# Side-chain recognition at the surface of a nicotinamidase-related amidase

A phenylalanine projects from a helix of the target, offering its ring to several binder side chains at once. The target is a nicotinamidase-related amidase from Desulfobotulus, possibly one domain of it, and its partner is a 64-residue minibinder. All structures and binding outcomes here are computed predictions, not measurements.

Target sequence: MNTFLASPCLVVVDVQQRLLTAMEDAQSLVDRCARVIRGAKLLNIPLCFFDQNPHGLGPVLPELRFLASEAPLFTKQHFGGHRHGFFRNWLAENHAGDILICGIEAHVCVAQTAMGLAGDGFRVHVAMDAVASRKSADKEAGLLRMQAFGVFPACVEGLLFEAMGRADVPEFKDFLEIVK

Starting binder: DSEEEREELREKIRKFFEAQIERVERMLEKNGGDPEAVEYAREQLEDWLDIFEYYLEIVEEAEQ

The two are predicted to dock like this:
């Protein structure tokens, strides 16, 4: 039996200002990403941000970025982030086992990062309600492709409850404010 | 208020930049004899400086 989450790390992929302007439901994506970031902070889950070509696509959205000011940013030109050297060092430093992924686009940078990490032996979970693509059909195709490669479909609330694990600790009240 | 909010944002931006610098320093302590690692670190720093400037522009816009 697999443990559900062992040494989890959160990876927020390419939630950048100019890329967001192309998303149909950008506010819902941003709200969900904020929720998982706040949950990770509360639960002491290490988290990082990727951005892609920030000259062209702008920076990670400030509202998300500065929920975790000290979290690392890994700037990439490849679509998949899984081979980024600083990211690989960061995963090793945190003894990463389970990877939680959110961001955009579900079928491009998210999918390539998730599938690449799954191929490297990590247990990878994609928060389906915290990913987006310009077209919903592409998001659905990306999710199906990731699942076929062994990436585990999940949702923000489910992952946060798995990470929380119990209700009889002081943090649970604050946790409920984040997820509700 | 708005000046307090700008100072808070500046502090968050500074923490962001300092954290990235610390990561580069740690990587180079482990890999600094490898020219490819040094070049990769240099490229990351250049990207991060551009992003740092963009975030500082956001503080400037908040003054308006």

The binder's first helix runs from that phenylalanine, target F66, past the target's L73 strand to F86. Its second helix reaches target H84, T75, H55 and several prolines. Each round alters the parent sequence, the best design so far, and is judged against it.

## 1. Q to A at position 20

This change is predicted to destabilize the complex. Binder Q20, in the first helix, hydrogen-bonds to the backbone of target A71 and L73 and lies against P72 and L73. Alanine has neither the reach nor the amide to do so, which may explain why the variant cannot be placed reliably. Q20 stays.

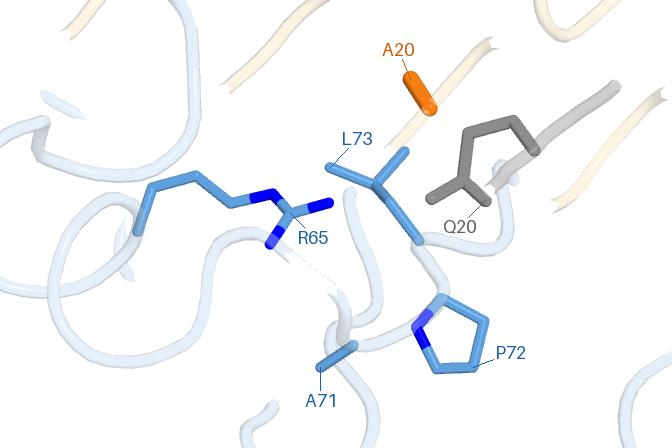
Q to A at position 20 near target A71, P72 and L73, with the old side chain gray, the new one orange and target residues blue. Here and below, any dashes link polar atoms that lie close in one sampled model; a bond that most other predictions lack is treated as absent in the text.

## 2. E to R at position 5, N to F at 31, D to A at 47

The variant is expected to bind more strongly and becomes the parent sequence. In the first helix, position 5 has no lasting contact either way, while F31 reaches target N89, as M27 and K30 now do. In the second, A47 keeps the aspartate's contact with target T75 and adds P54. A methyl group plausibly suits that proline better than a carboxylate, but no single change can be credited.

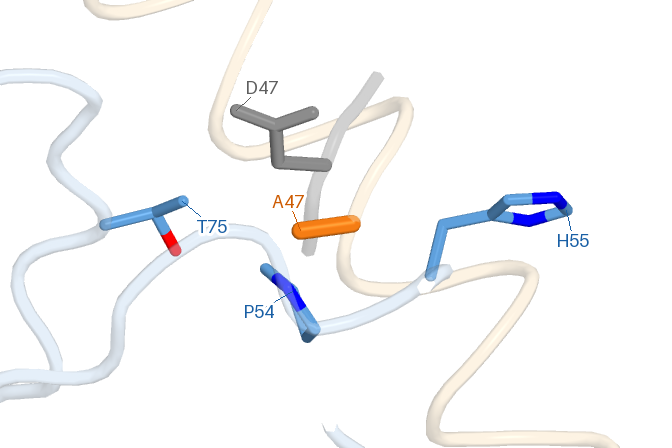
D to A at position 47, with target P54, H55 and T75.

## 3. F to D at position 16

Against the parent sequence, this variant is modelled as binding far more weakly. Binder F16 rests against target R65 and L73; with aspartate, no dependable pose emerges. A short, charged side chain probably cannot replace the ring's nonpolar surface, even beside an arginine. F16 is retained.

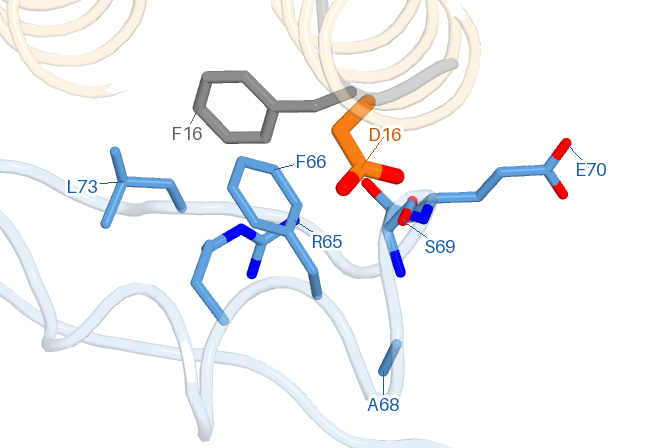
F to D at position 16, overlaid on the earlier pose near target R65, F66 and L73.

## 4. F to T at position 31, D to S at 50, Y to V at 54

These changes are predicted to destabilize the complex and are discarded. In the parent sequence, F31 touches target N89, D50 hydrogen-bonds to H55, and Y54 bonds to Q17 while covering P59 and P62. The variant's placement is uncertain. All three replacements are smaller, so lost contact is a plausible but unassigned cause.

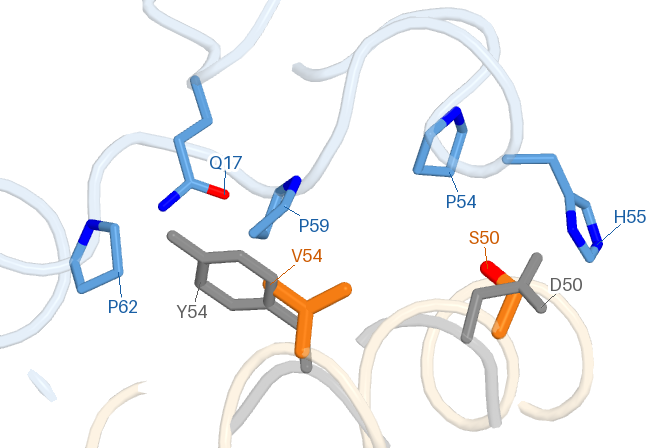
Y to V at position 54 and D to S at 50, with target Q17, H55, P59 and P62.

## 5. Y to T at position 40

The variant is expected to bind far more strongly and is carried forward. Binder Y40, in the second helix, spans target H84, G85 and F86, whereas threonine touches only F86. Binder Q44 meanwhile regains a hydrogen bond to the T75 backbone. The tyrosine may have crowded this loop, keeping the helix from settling.

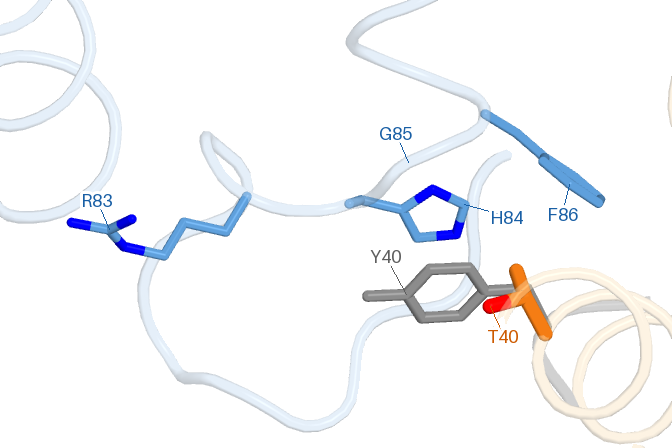
Y to T at position 40, with target H84, G85 and F86.

## 6. D to E at position 50

Variant and parent sequence are predicted to bind about equally. Glutamate preserves the hydrogen bond to target H55 and also reaches its backbone, while binder Q44 trades a bond to T75 for one to H84. The extra length brings no evident benefit, so D50 remains.

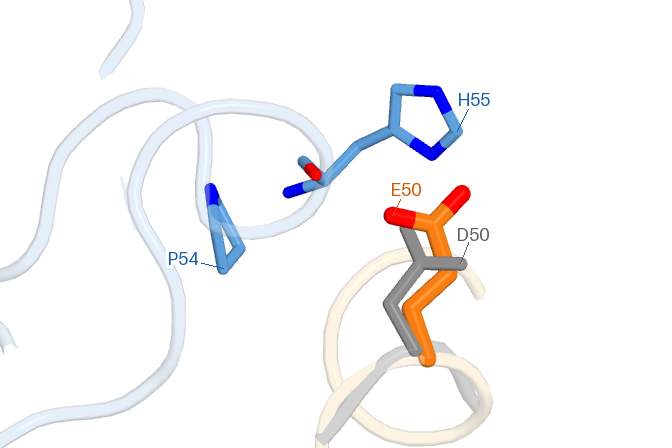
D to E at position 50, with target P54 and H55.

## 7. K to D at position 12, I to M at 58

This pair is predicted to stabilize the complex and enters the parent sequence. D12 still touches target F66 and adds a hydrogen bond to S69, whose hydroxyl is a natural partner for a carboxylate. M58, late in the second helix, keeps the contact with target P62, and binder E43 now meets Q77. The new bond may help, although neither change is tested alone.

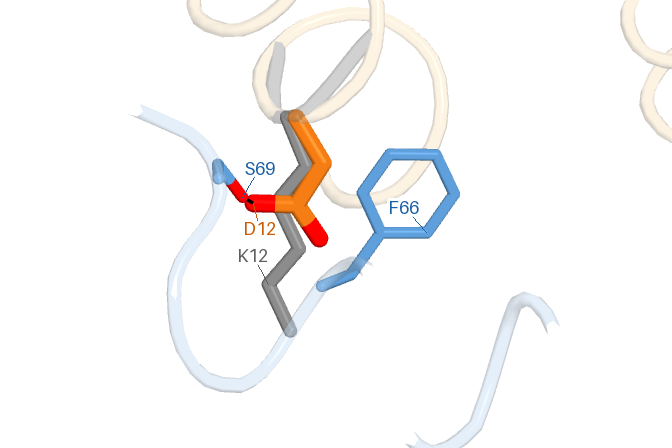
K to D at position 12, with target F66 and S69.

## 8. L to F at position 9

The variant is expected to bind about as strongly as before. Either side chain, early in the first helix, leans on target F66, and binder F16 now joins in. An aromatic ring apparently offers little beyond leucine's nonpolar contact, and L9 stays.

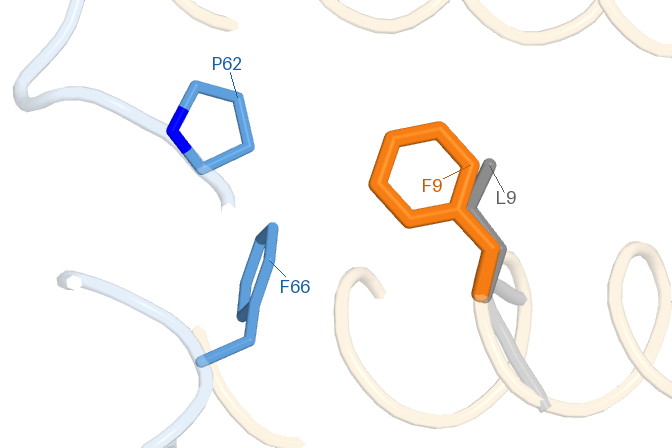
L to F at position 9, with target P62 and F66.

## 9. R to Y at position 23

This variant is modelled as binding more tightly and becomes the parent sequence. Binder R23 touches target P72 and F74 and forms a salt bridge with E93. Tyrosine gives up P72 and the bridge, but nestles against F74 and W90 and hydrogen-bonds to N89 and the backbone of F86 and W90. Binder V24 also meets F86. A ring with a polar tip seems well matched to this aromatic patch.

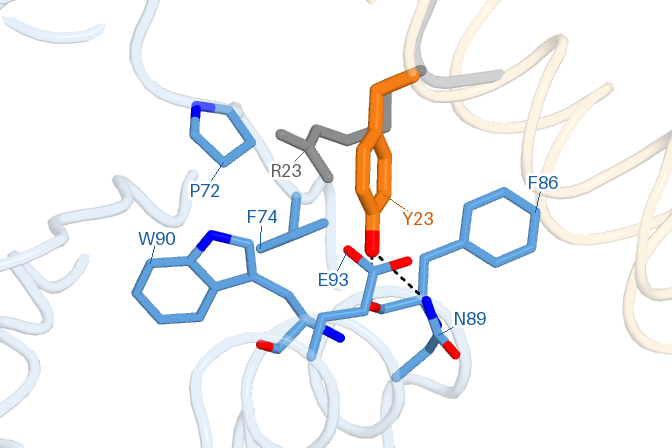
R to Y at position 23, with target F74, F86, N89, W90 and E93.

## 10. D to V at position 50

The predicted stability of the complex is essentially unchanged. Valine loses the hydrogen bond to target H55 but lies against H55 and P54, while binder A47 loses P54. The bond therefore seems dispensable, perhaps offset by nonpolar contact. D50 is kept.

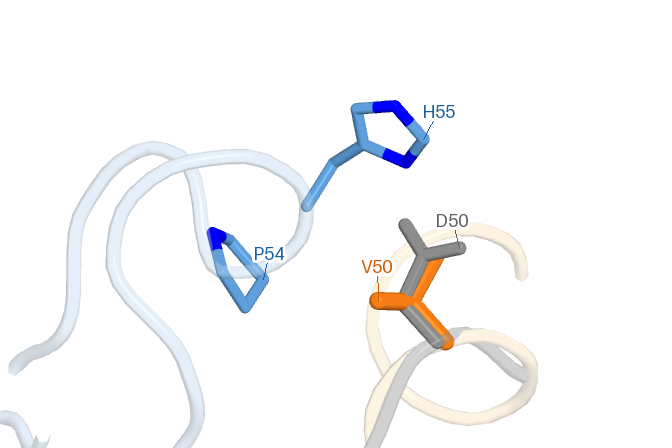
D to V at position 50, with target P54 and H55.

## 11. Y to L at position 54

The variant is expected to bind less strongly and is set aside. Binder Y54 now hydrogen-bonds to target R18 and covers G58 and P59; leucine retains only P59. Farther away, Q20 loses its packing with target L73, and Y23 its bond to N89. Tyrosine's length and hydroxyl probably help secure this end of the interface.

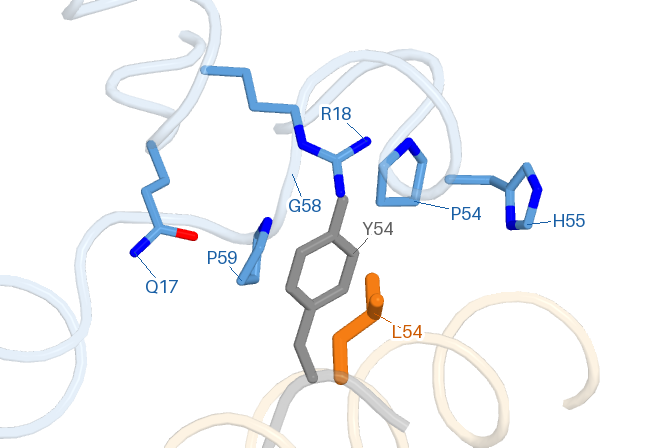
Y to L at position 54, with target R18, G58 and P59.

## 12. A to V at position 37, I to L at 51, Y to W at 55

Predicted binding is weaker than for the parent sequence, which stands. Position 37 only grazes target F86 in either form. L51 keeps target P59 but loses P54, and W55 keeps F66 while exchanging P59 for R65. Poorer coverage of the prolines may be responsible, though Y23 also loses contact with target W90.

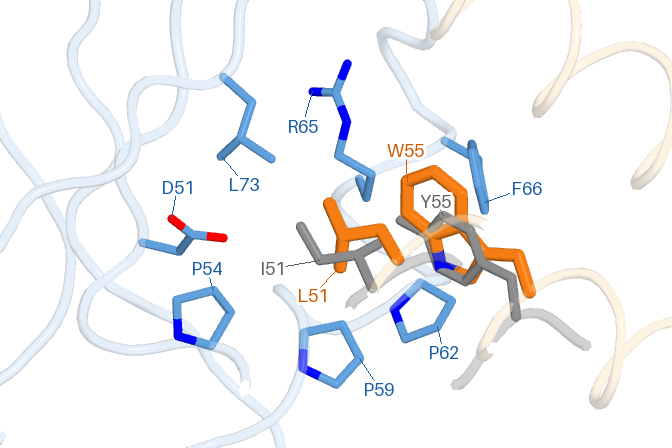
Y to W at position 55 and I to L at 51, with target P54, P59, R65 and F66.

## 13. D to G at position 12, A to R at 41

These changes are predicted to destabilize the complex greatly, leaving no trustworthy pose, and are dropped. Glycine removes the side chain that meets target F66 and S69 and tends to loosen helices. Arginine puts bulk and charge where binder A41 adjoins target F86. Either could account for the loss.

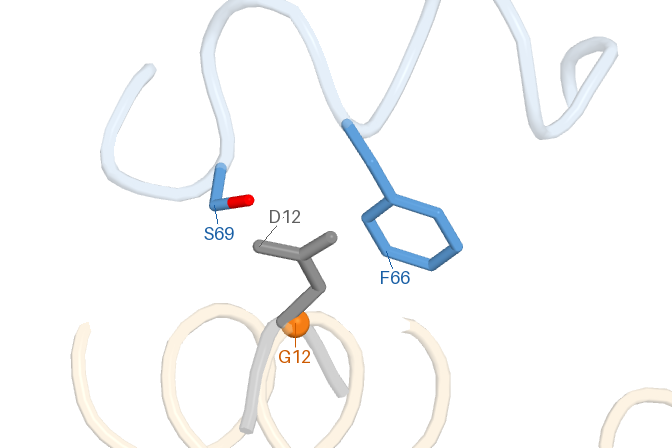
D to G at position 12, with target F66 and S69.

## 14. R to K at position 26, I to S at 51, V to A at 59

The variant is expected to bind less strongly and is not kept. K26 preserves the salt bridge to target E93, and position 59 makes no stable contact either way. Serine at 51 only brushes target D51, P54 and P59, where isoleucine sat against both prolines. That lost nonpolar contact is the likeliest cause, although it is not isolated.

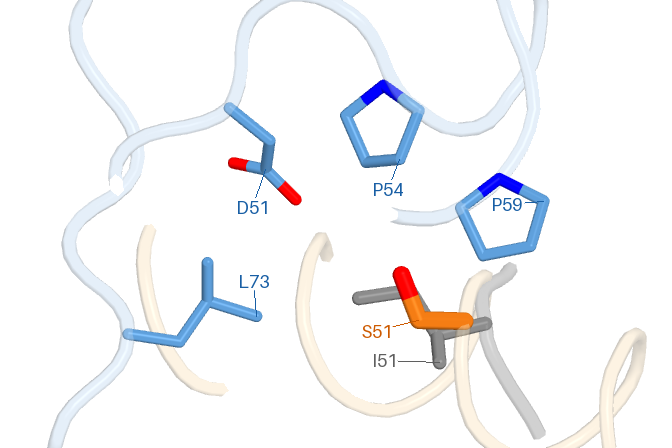
I to S at position 51, with target D51, P54 and P59.

## 15. I to V at position 13, Y to L at 54, V to A at 59

This variant is modelled as binding far more weakly, so the parent sequence remains. V13 still touches target F66, L54 again loses R18 and G58, and A59 has no lasting target contact. The decline exceeds that in round 11, which the contacts do not readily explain. The two additional truncations might loosen the binder's own packing.

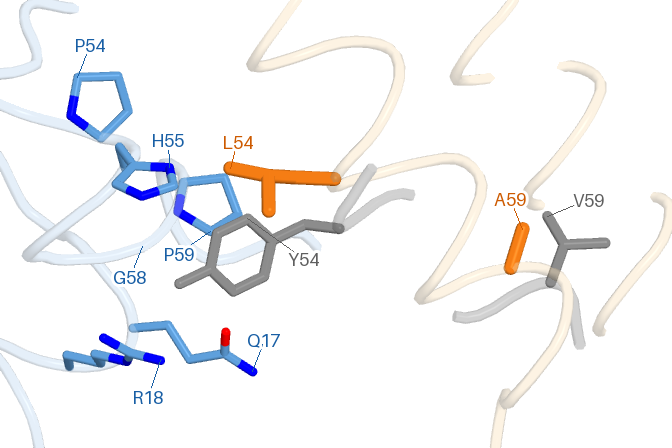
Y to L at position 54 and V to A at 59, with target R18, G58 and P59.

## 16. L to F at position 9

This change again leaves predicted stability about the same. As in round 8, F9 meets target F66 and binder F16 gains contact with it. Both nonpolar residues seem adequate, and L9 is retained.

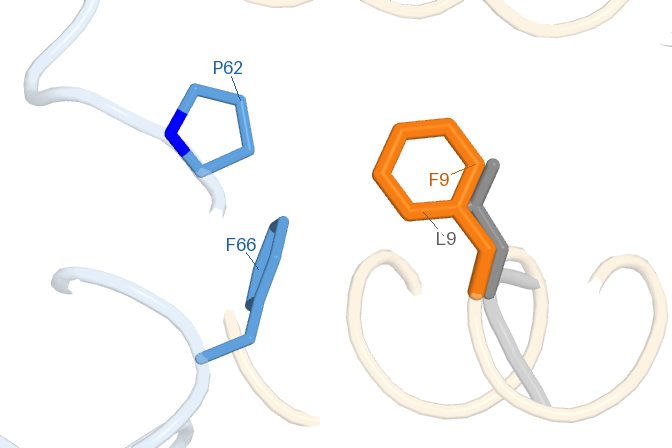
L to F at position 9, with target P62 and F66.

## The resulting design

The best design comes from round 9 and carries R5, D12, Y23, F31, T40, A47 and M58. It has a confidently modelled interface and is predicted to bind far more strongly than the starting binder.

Final binder: DSEERREELREDIRKFFEAQIEYVERMLEKFGGDPEAVETAREQLEAWLDIFEYYLEMVEEAEQ

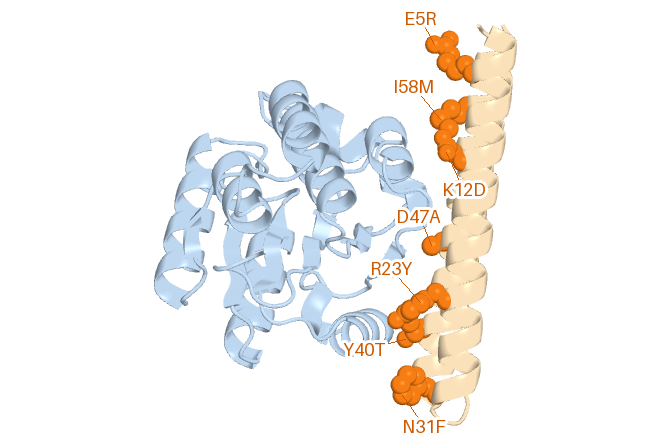
The final complex, with the target pale blue, the binder pale orange and side chains that differ from the start as orange spheres.

## What the target asks of a binder

Along the first helix, the predictions favor F16 against target R65 and L73, the Q20 amide against the target backbone, and a tyrosine at 23 beside F74 and W90. Target F66 accepts leucine or phenylalanine at binder position 9, and aspartate at 12 may help through S69.

Along the second, they favor compact threonine at 40 near target F86, and Y54 reaching R18 and P59. Less directly, they support A47, I51 and Y55 over the target's prolines. Position 50 tolerates aspartate, glutamate or valine.

The predictions argue against aspartate at 16, alanine at 20, tyrosine at 40 and leucine at 54. Glycine at 12, arginine at 41 and serine at 51 are also suspect, although each appears only alongside other changes.